Student: The target is a sigma-70 region 4 type 2 protein, possibly just one domain of it, and the binder is a 72-residue minibinder.

Target sequence: MSGKIDNTEEVMRKLIKEAIKEYDKEQKEEQKKKVLHNTKLLMKNYNSLKLHADKAIYSVNDVEDLQEYDDQDKAYILSIRRSRTRTIIMVAHIEMALEELKNKKVKEGCYEQYKALELYYIDKVSYEEIQEELNCSKNTPSRWINSAIKDLSILLFGVDSIKLEDVG

Starting design: NLSPEARLVIAVLMKILKLAKSPNGGTYEEGEKLLDEVEEYISDPEVKKAHRKAKKTVLKIIKEYEDAHKAQ

Folding the sequences together gives this model.
Amino acid sequence: MSGKIDNTEEVMRKLIKEAIKEYDKEQKEEQKKKVLHNTKLLMKNYNSLKLHADKAIYSVNDVEDLQEYDDQDKAYILSIRRSRTRTIIMVAHIEMALEELKNKKVKEGCYEQYKALELYYIDKVSYEEIQEELNCSKNTPSRWINSAIKDLSILLFGVDSIKLEDVG
Amino acid sequence: NLSPEARLVIAVLMKILKLAKSPNGGTYEEGEKLLDEVEEYISDPEVKKAHRKAKKTVLKIIKEYEDAHKAQ
């Protein structure tokens, strides 16, 4: 009787541990998707955030550039722009992460990945024009940009990064 | 070797100085408020201590920029 109960309990404990492990894996994958999404959102708005940090030019007009976003994305960007100090810190963080990304890609022999990200997100150059400038195949700009933005997301939101999302 | 947080604080201070140097750089009081608010985002006690020391130097420079703008 005791041996049967112990064996059944051990099997149930094992199944529960496996379920918890699978749940944790699912949560980690969702977090990675969220971090990647927010990194793209930050980069789409980098030029605007830089101008808002300047204070002088854009406080009145910044809201109009957000009308295309859903409520969650709009709220995220507004949570940064609400404070000039938060905006300055976020822009400085992005710029430091971009410099680190550039150095990493140069060291790996993959500078084109960084340059493609810069052209696309900062200079607002189309994929077709990036293809021409970097002399690559049709699908290469998107692959380079996706690789670079993934690495950037780790530099911005990785375990050892500043807890900027927790501020405010 | 500086921590990631320390490097970010330095970058923030440099950006604040660049903004203060511009013609629309604002006042000493605005700079002081920015620097005090930055301190609230710092988690590491050693980085916070270094920021407080740097703040004195940064504010002195901001005052020089403000005075230069008024002299024009």
């Amino acid at each position: 009787m005791s041996g049967k109960i112990d064996n059944t309990e051990e099997v149930m404990r094992k199944l529960i541990k496996e379920a918890i492990k699978e749940y944790d894996k699912e949560q980690k994958e969702e977090q990675k998707k969220k971090v990647l999404h927010n990194t793209k959102l930050l980069m789409k708005n980098y030029n605007s955030l830089k101008l808002h940090a300047d204070k002088a030019i854009y406080s009145v007009n910044d809201v109009e550039d957000l009308q295309e976003y859903d409520d969650q994305d709009k709220a995220y960007i507004l949570s940064i722009r609400r404070s000039r100090t938060r905006t300055i810190i976020m822009v400085a963080h992005i710029e430091m992460a971009l410099e680190e990304l550039k150095n990493k890609k140069v060291k790996e022999g993959c500078y084109e990945q960084y340059k493609a990200l810069e052209l696309y997100y900062i200079d607002k150059v189309s994929y077709e024009e990036i293809q021409e400038e970097l002399n690559c195949s049709k699908n290469t700009p998107s692959r380079w940009i996706n690789s670079a933005i993934k690495d950037l997301s780790i530099l911005l939101f990785g375990v050892d990064s500043i807890k900027l999302e927790d501020v405010g | 070797n500086l921590s990631p947080e320390a490097r970010l604080v330095i970058a923030v201070l440099m950006k604040i100085l660049k903004l203060a140097k511009s013609p629309n750089g604002g006042t000493y009081e605005e700079g002081e408020k920015l620097l005090d608010e930055v301190e609230e985002y710092i988690s590491d006690p050693e980085v916070k201590k270094a920021h407080r020391k740097a703040k004195k130097t940064v504010l002195k420079i901001i005052k020089e920029y403000e005075d230069a703008h008024k002299a024009q």

How does this design sit on the target?

Tutor: The structures and outcomes here all come from computation, with no experimental test behind them. In the binder's helix 1, Leu8 lies against target Ala92, His93, Met96 and Ile162, and Val12 against target Ile89. Binder Lys15 runs along target Ile88 and Val91, while Leu19 meets target Asp54 and Ile88. Salt bridges join binder Arg7 to target Glu100 and binder Lys15 to target Glu95.

In helix 2, Leu34 covers target Thr85 and Ile88, and Glu37 hydrogen-bonds to that threonine. Binder Tyr41 rests on target Thr85, Arg86, Ile89 and Val167, with a hydrogen bond to the arginine. This design is our first reference, the best so far, from which each candidate is made.

Student: What does A11P/E30D do?

Tutor: It is computed to be strongly unfavorable. Binder Ala11 in helix 1 only grazes target Ala92, and Glu30 in helix 2 has no lasting target contact, yet the candidate cannot be placed reliably. Proline may disrupt the helix, though the two mutations are not separated.

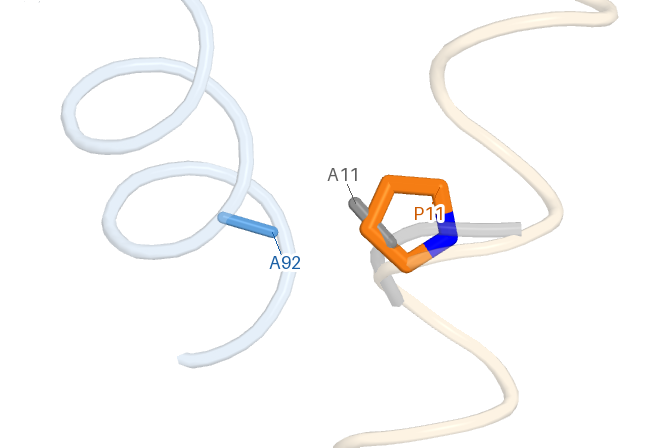
Binder mutation A11P, with the old side chain in gray, the new one in orange and target Ala92 in blue. Only one of the repeated predictions is pictured each time, with dashes for its possible hydrogen bonds; the text follows the consensus of the predictions, so the two can differ.

Student: And E30W/Y41I?

Tutor: The calculation heavily disfavors it and finds no dependable binding arrangement. Isoleucine lacks the ring and hydroxyl that binder Tyr41 offers target Arg86 and its neighbors. That is a plausible cause, but the new tryptophan could contribute.

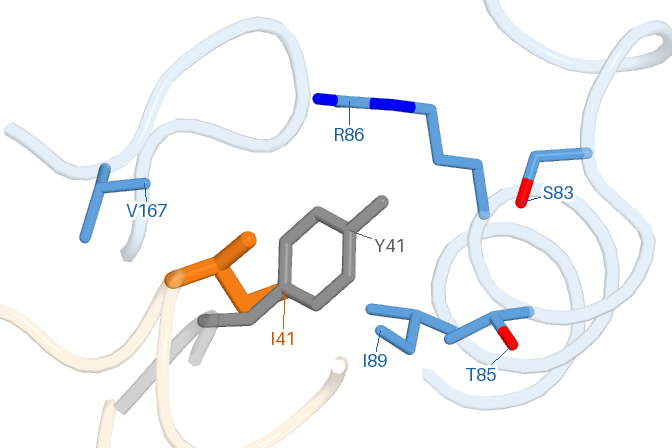
Y41I beside target Thr85, Arg86, Ile89 and Val167.

Student: How does E37T fare?

Tutor: It is far inferior by the score. Binder Glu37 leans on target Thr85 and hydrogen-bonds to it, whereas with threonine the binder's placement is uncertain. The shorter side chain may not reach, and its branching suits a helix less well.

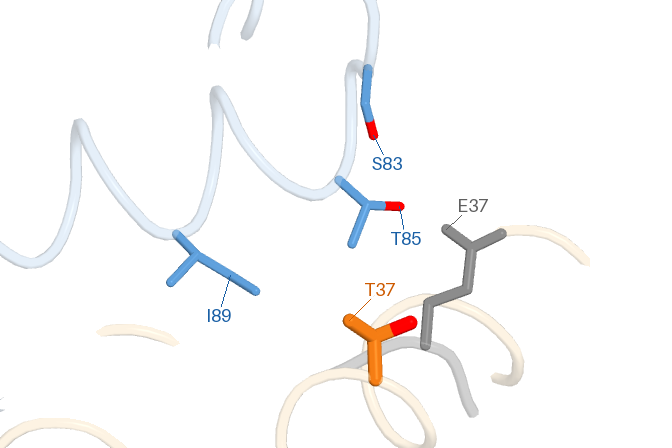
E37T near target Ser83, Thr85 and Ile89.

Student: What about K15Y/L19I?

Tutor: This pair is favored by the calculation and becomes the reference. Binder Tyr15 gives up lysine's salt bridge but keeps target Ile88 and Val91, adds target Ala53, and hydrogen-bonds to target Asp54. Binder Ile19 retains only target Ile88, and binder Lys18 now sits near the like-charged target Lys50. Tyrosine seems suited to a nonpolar patch with a polar rim, although neither mutation can take the credit alone.

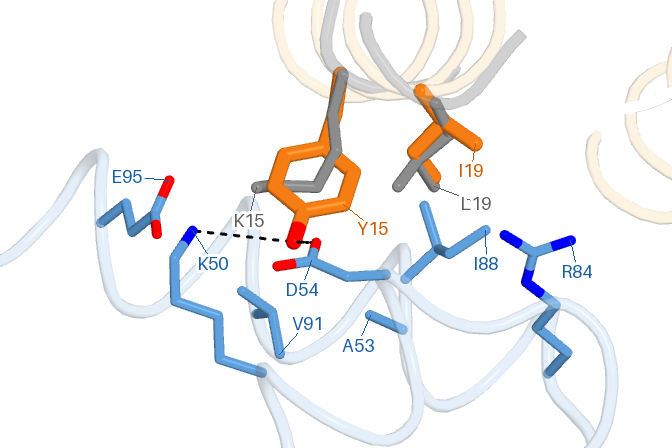
K15Y/L19I among target Lys50, Ala53, Asp54, Ile88, Val91 and Glu95.

Student: What happens with Y15I/A71K?

Tutor: That is unfavorable by a wide computed margin. Binder Ile15 touches target Ile88, Val91 and Ala92 but loses target Ala53 and the hydrogen bond to Asp54. Position 71, in helix 3, makes no steady target contact with either side chain, so losing tyrosine is the likelier cause.

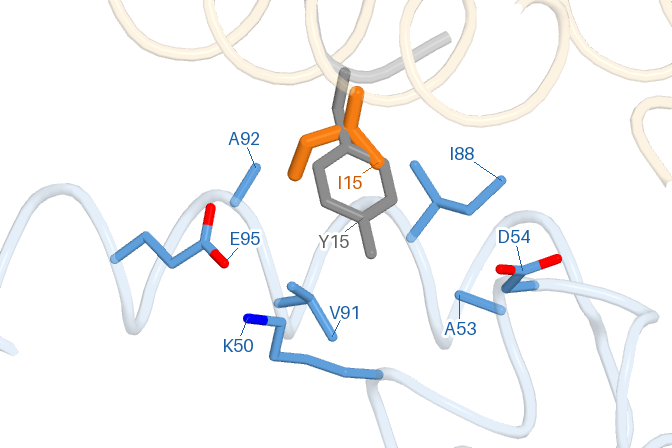
Y15I with target Ala53, Asp54, Ile88, Val91 and Ala92.

Student: And V38Q?

Tutor: It is strongly disfavored by the calculation. Both valine and glutamine merely brush target Thr85 from helix 2, so the contacts do not explain the result.

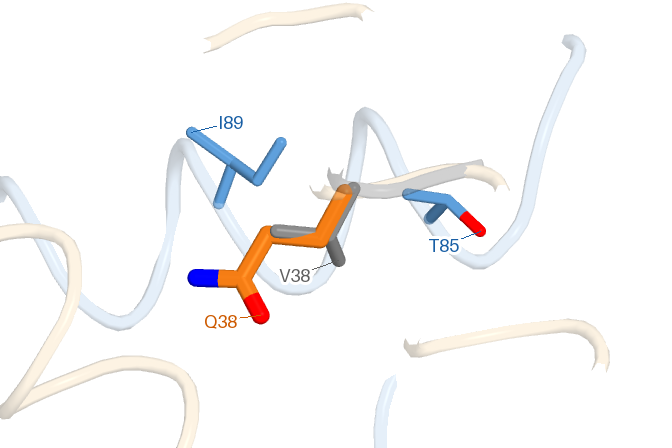
V38Q near target Thr85 and Ile89.

Student: How does E37R compare?

Tutor: By the score it is greatly inferior to the reference, and no trustworthy complex emerges. Arginine reverses the charge and replaces a hydrogen-bond acceptor with a donor. Taken with E37T, this suggests that glutamate fits particularly well beside target Thr85.

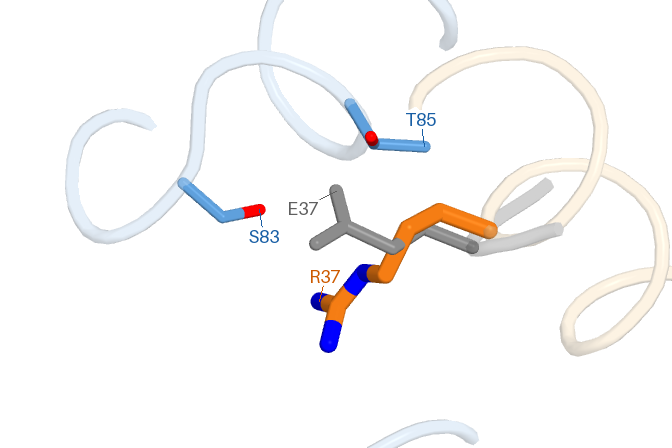
E37R beside target Ser83 and Thr85.

Student: What comes of V38A/Y41F?

Tutor: The pair is computed to be very unfavorable, leaving the binding geometry unresolved. Phenylalanine keeps the ring of binder Tyr41 but has no hydroxyl to offer target Arg86. However, binder position 38 is sensitive on its own, so we cannot blame the hydroxyl alone.

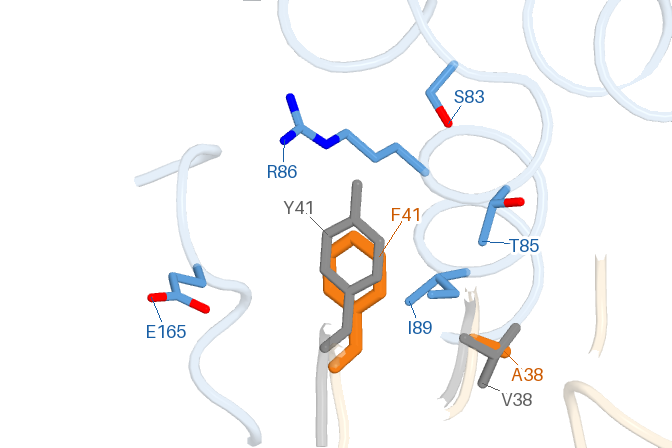
V38A/Y41F with target Thr85, Arg86 and Ile89.

Student: What about L8N?

Tutor: The calculation disfavors it sharply. In the reference, binder Leu8 nestles against target His93, Ile162 and Leu164, and asparagine keeps only Ile162. New contacts from binder Ala11 to target Met96 and binder Tyr15 to target Ala92 do not compensate. A small polar amide probably covers this largely nonpolar site poorly.

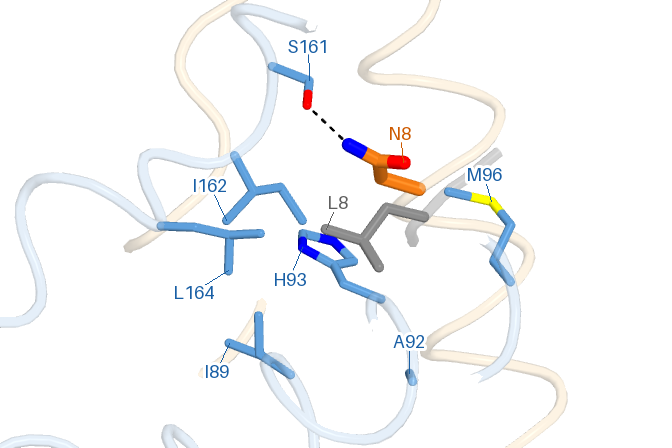
L8N among target His93, Met96, Ile162 and Leu164.

Student: And K18M/Y41L?

Tutor: This candidate is far inferior by the score, with no reliable placement. Methionine removes the charge of binder Lys18 near target Lys50, while leucine removes the tyrosine that bonds to target Arg86. Every candidate replacing binder Tyr41 has fared badly, which points to that loss, though each carries a second mutation.

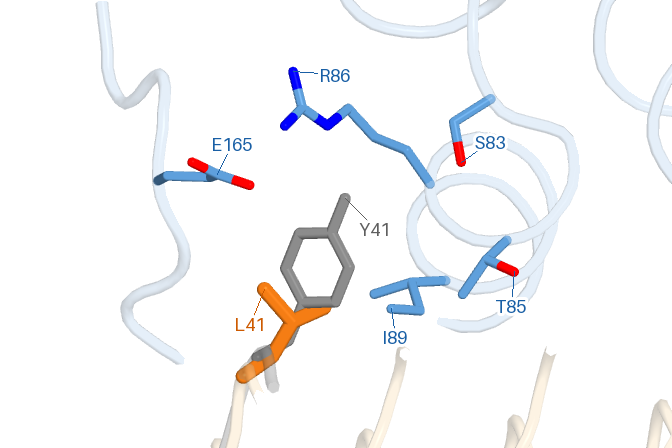
Y41L laid onto the reference pose, near target Thr85, Arg86 and Ile89.

Student: How does Y15F/E37I do?

Tutor: It is computed to be highly unfavorable, and where it sits is unclear. Two hydrogen-bonding groups go at once: the binder's Tyr15 hydroxyl near target Asp54 and its Glu37 carboxylate near target Thr85. Replacing that glutamate is already costly alone, so this says little about phenylalanine itself.

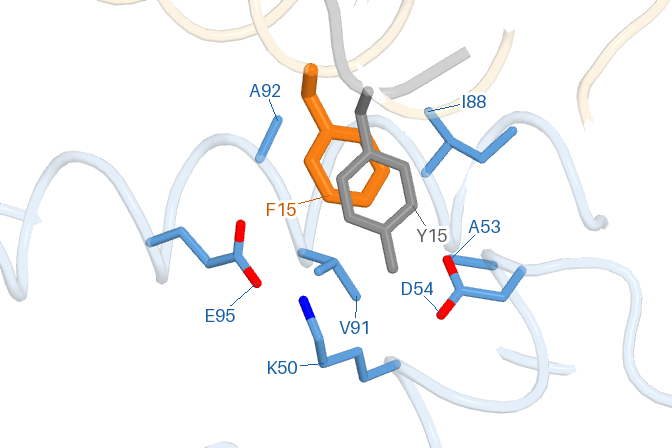
Y15F with target Ala53, Asp54, Ile88 and Val91.

Student: What does R7H/E37R give?

Tutor: It is heavily disfavored by the calculation, and the binder shifts on the target. Binder His7 touches target Met96 but lacks arginine's salt bridge to target Glu100. Binder Arg37 still meets target Thr85, without the hydrogen bond. Both losses may matter, although E37R alone carries a large penalty.

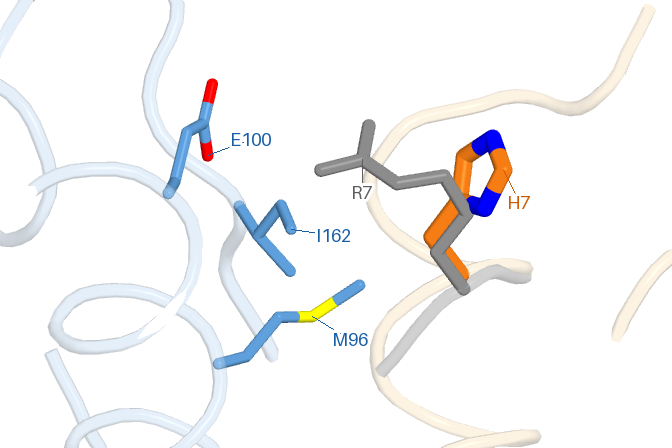
R7H near target Met96, Glu100 and Ile162.

Student: And I19E/L34Y?

Tutor: The score puts it far below the reference, and its position on the target is uncertain. Binder Ile19 and Leu34 normally meet target Ile88 from different helices. Glutamate would bring a charge to that nonpolar surface, and tyrosine may be too bulky. Either could be responsible.

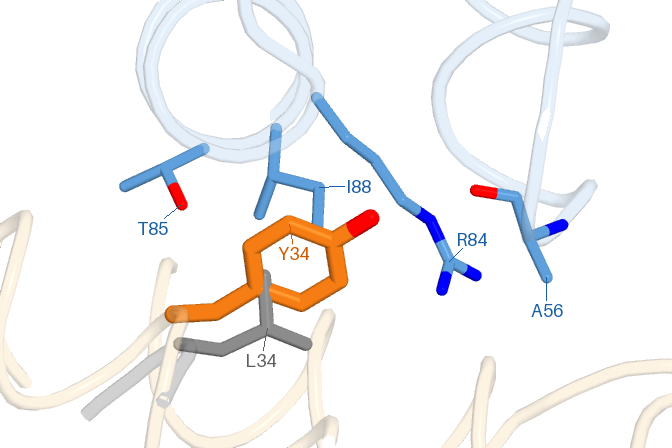
L34Y laid onto the reference pose, beside target Ala56, Arg84, Thr85 and Ile88.

Student: What happens with K18R?

Tutor: It is computed to be favorable and is carried forward as the new reference. Binder Arg18, in helix 1, remains near the positive target Lys50 but gains a salt bridge to target Glu95, the original partner of binder Lys15. Arginine's longer reach and broad charged end probably make that pairing possible.

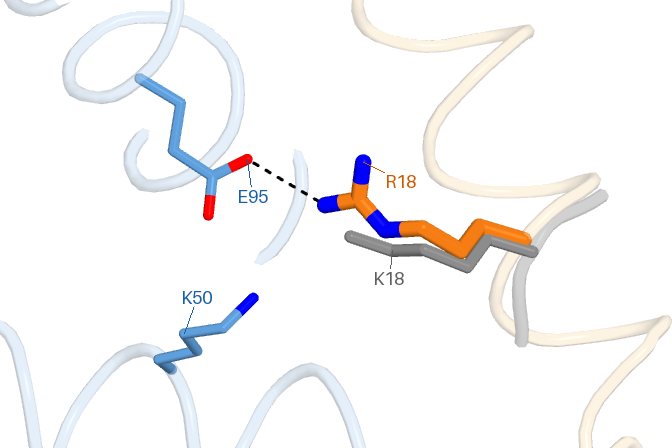
K18R with target Lys50 and Glu95.

Student: How about R7M?

Tutor: It is inferior by the score, though less severely than the other rejected candidates. Binder Arg7 lies along target Met96 and pairs with target Glu100. Methionine cannot form the salt bridge and only skims Met96, suggesting that both arginine's charge and its long stem are useful.

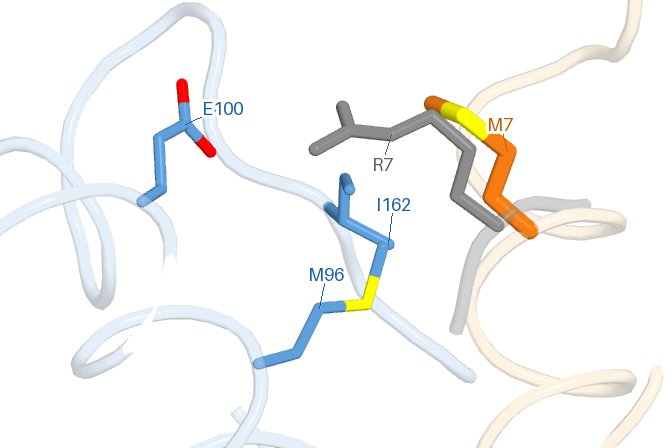
R7M beside target Met96, Glu100 and Ile162.

Student: What does V9W do?

Tutor: The calculation strongly disfavors it. Binder Val9 in helix 1 hardly reaches target Leu164, whereas tryptophan settles against target Ile89. But binder Leu8 loses target Leu164, and binder Tyr15 loses a hydrogen bond that it makes to target Lys50 in the current reference. The large ring seems to gain its contact by disturbing the fit elsewhere.

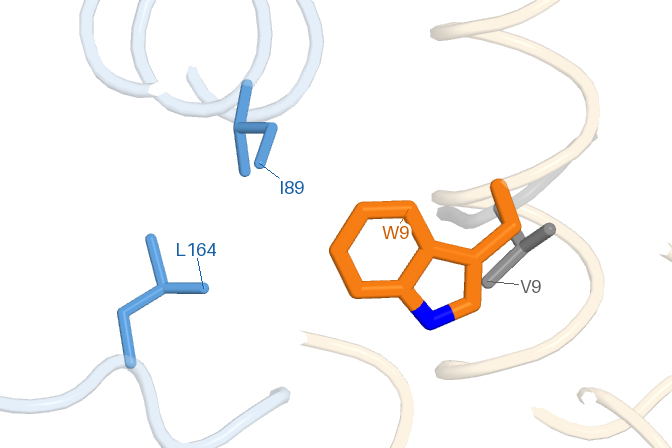
V9W near target Ile89 and Leu164.

Student: And E5R/I16P?

Tutor: That pair is computed to be markedly unfavorable, with no dependable arrangement of the complex. In the reference, binder Glu5 rests against target Leu164 and binder Ile16 lightly touches target Ile88. Proline lacks the backbone hydrogen that a helix needs and may kink helix 1, though the charge reversal could also hurt.

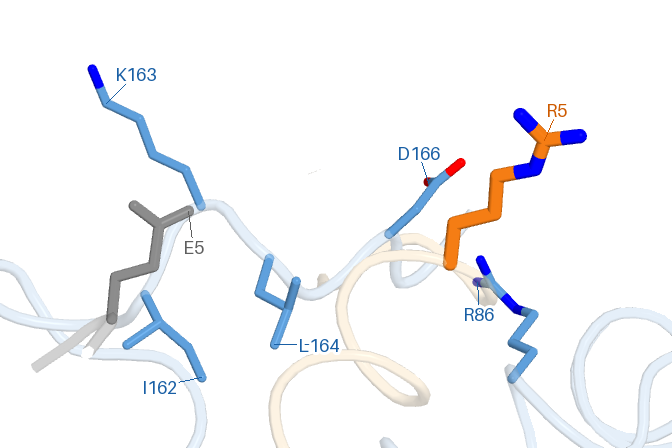
E5R laid onto the reference pose, near target Arg86, Lys163, Leu164 and Asp166.

Student: Which design is best overall?

Tutor: The one carrying K15Y/K18R/L19I, which is far superior to the start by the score and has a confidently predicted interface.

Its sequence is: NLSPEARLVIAVLMYILRIAKSPNGGTYEEGEKLLDEVEEYISDPEVKKAHRKAKKTVLKIIKEYEDAHKAQ

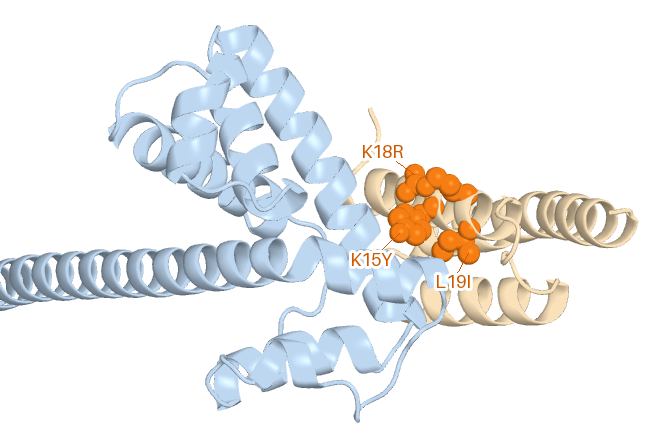
The whole final complex, with the target in pale blue, the binder in pale orange and the side chains that differ from the start as orange spheres.

Student: So what does this target want from a binder?

Tutor: The predictions favor two helices covering the target helix around Thr85, Ile88 and Ile89. Nonpolar binder residues form the center: Leu8 against target His93, Ile162 and Leu164, Val12 against target Ile89, and Ile19 and Leu34 against target Ile88. Tyrosines appear to suit binder positions 15 and 41, where a ring can cover nonpolar surface beside polar partners, though neither is varied alone. Around them, the calculation prefers binder Glu37 bonding to target Thr85, and binder Arg7 and Arg18 pairing with target Glu100 and Glu95, respectively.

It disfavors replacing binder Glu37, removing the charge of Arg7, putting polar amides at positions 8 or 38, and adding tryptophan's bulk at position 9. Prolines in the middle of helix 1 also look best avoided, although that evidence comes only from paired mutations.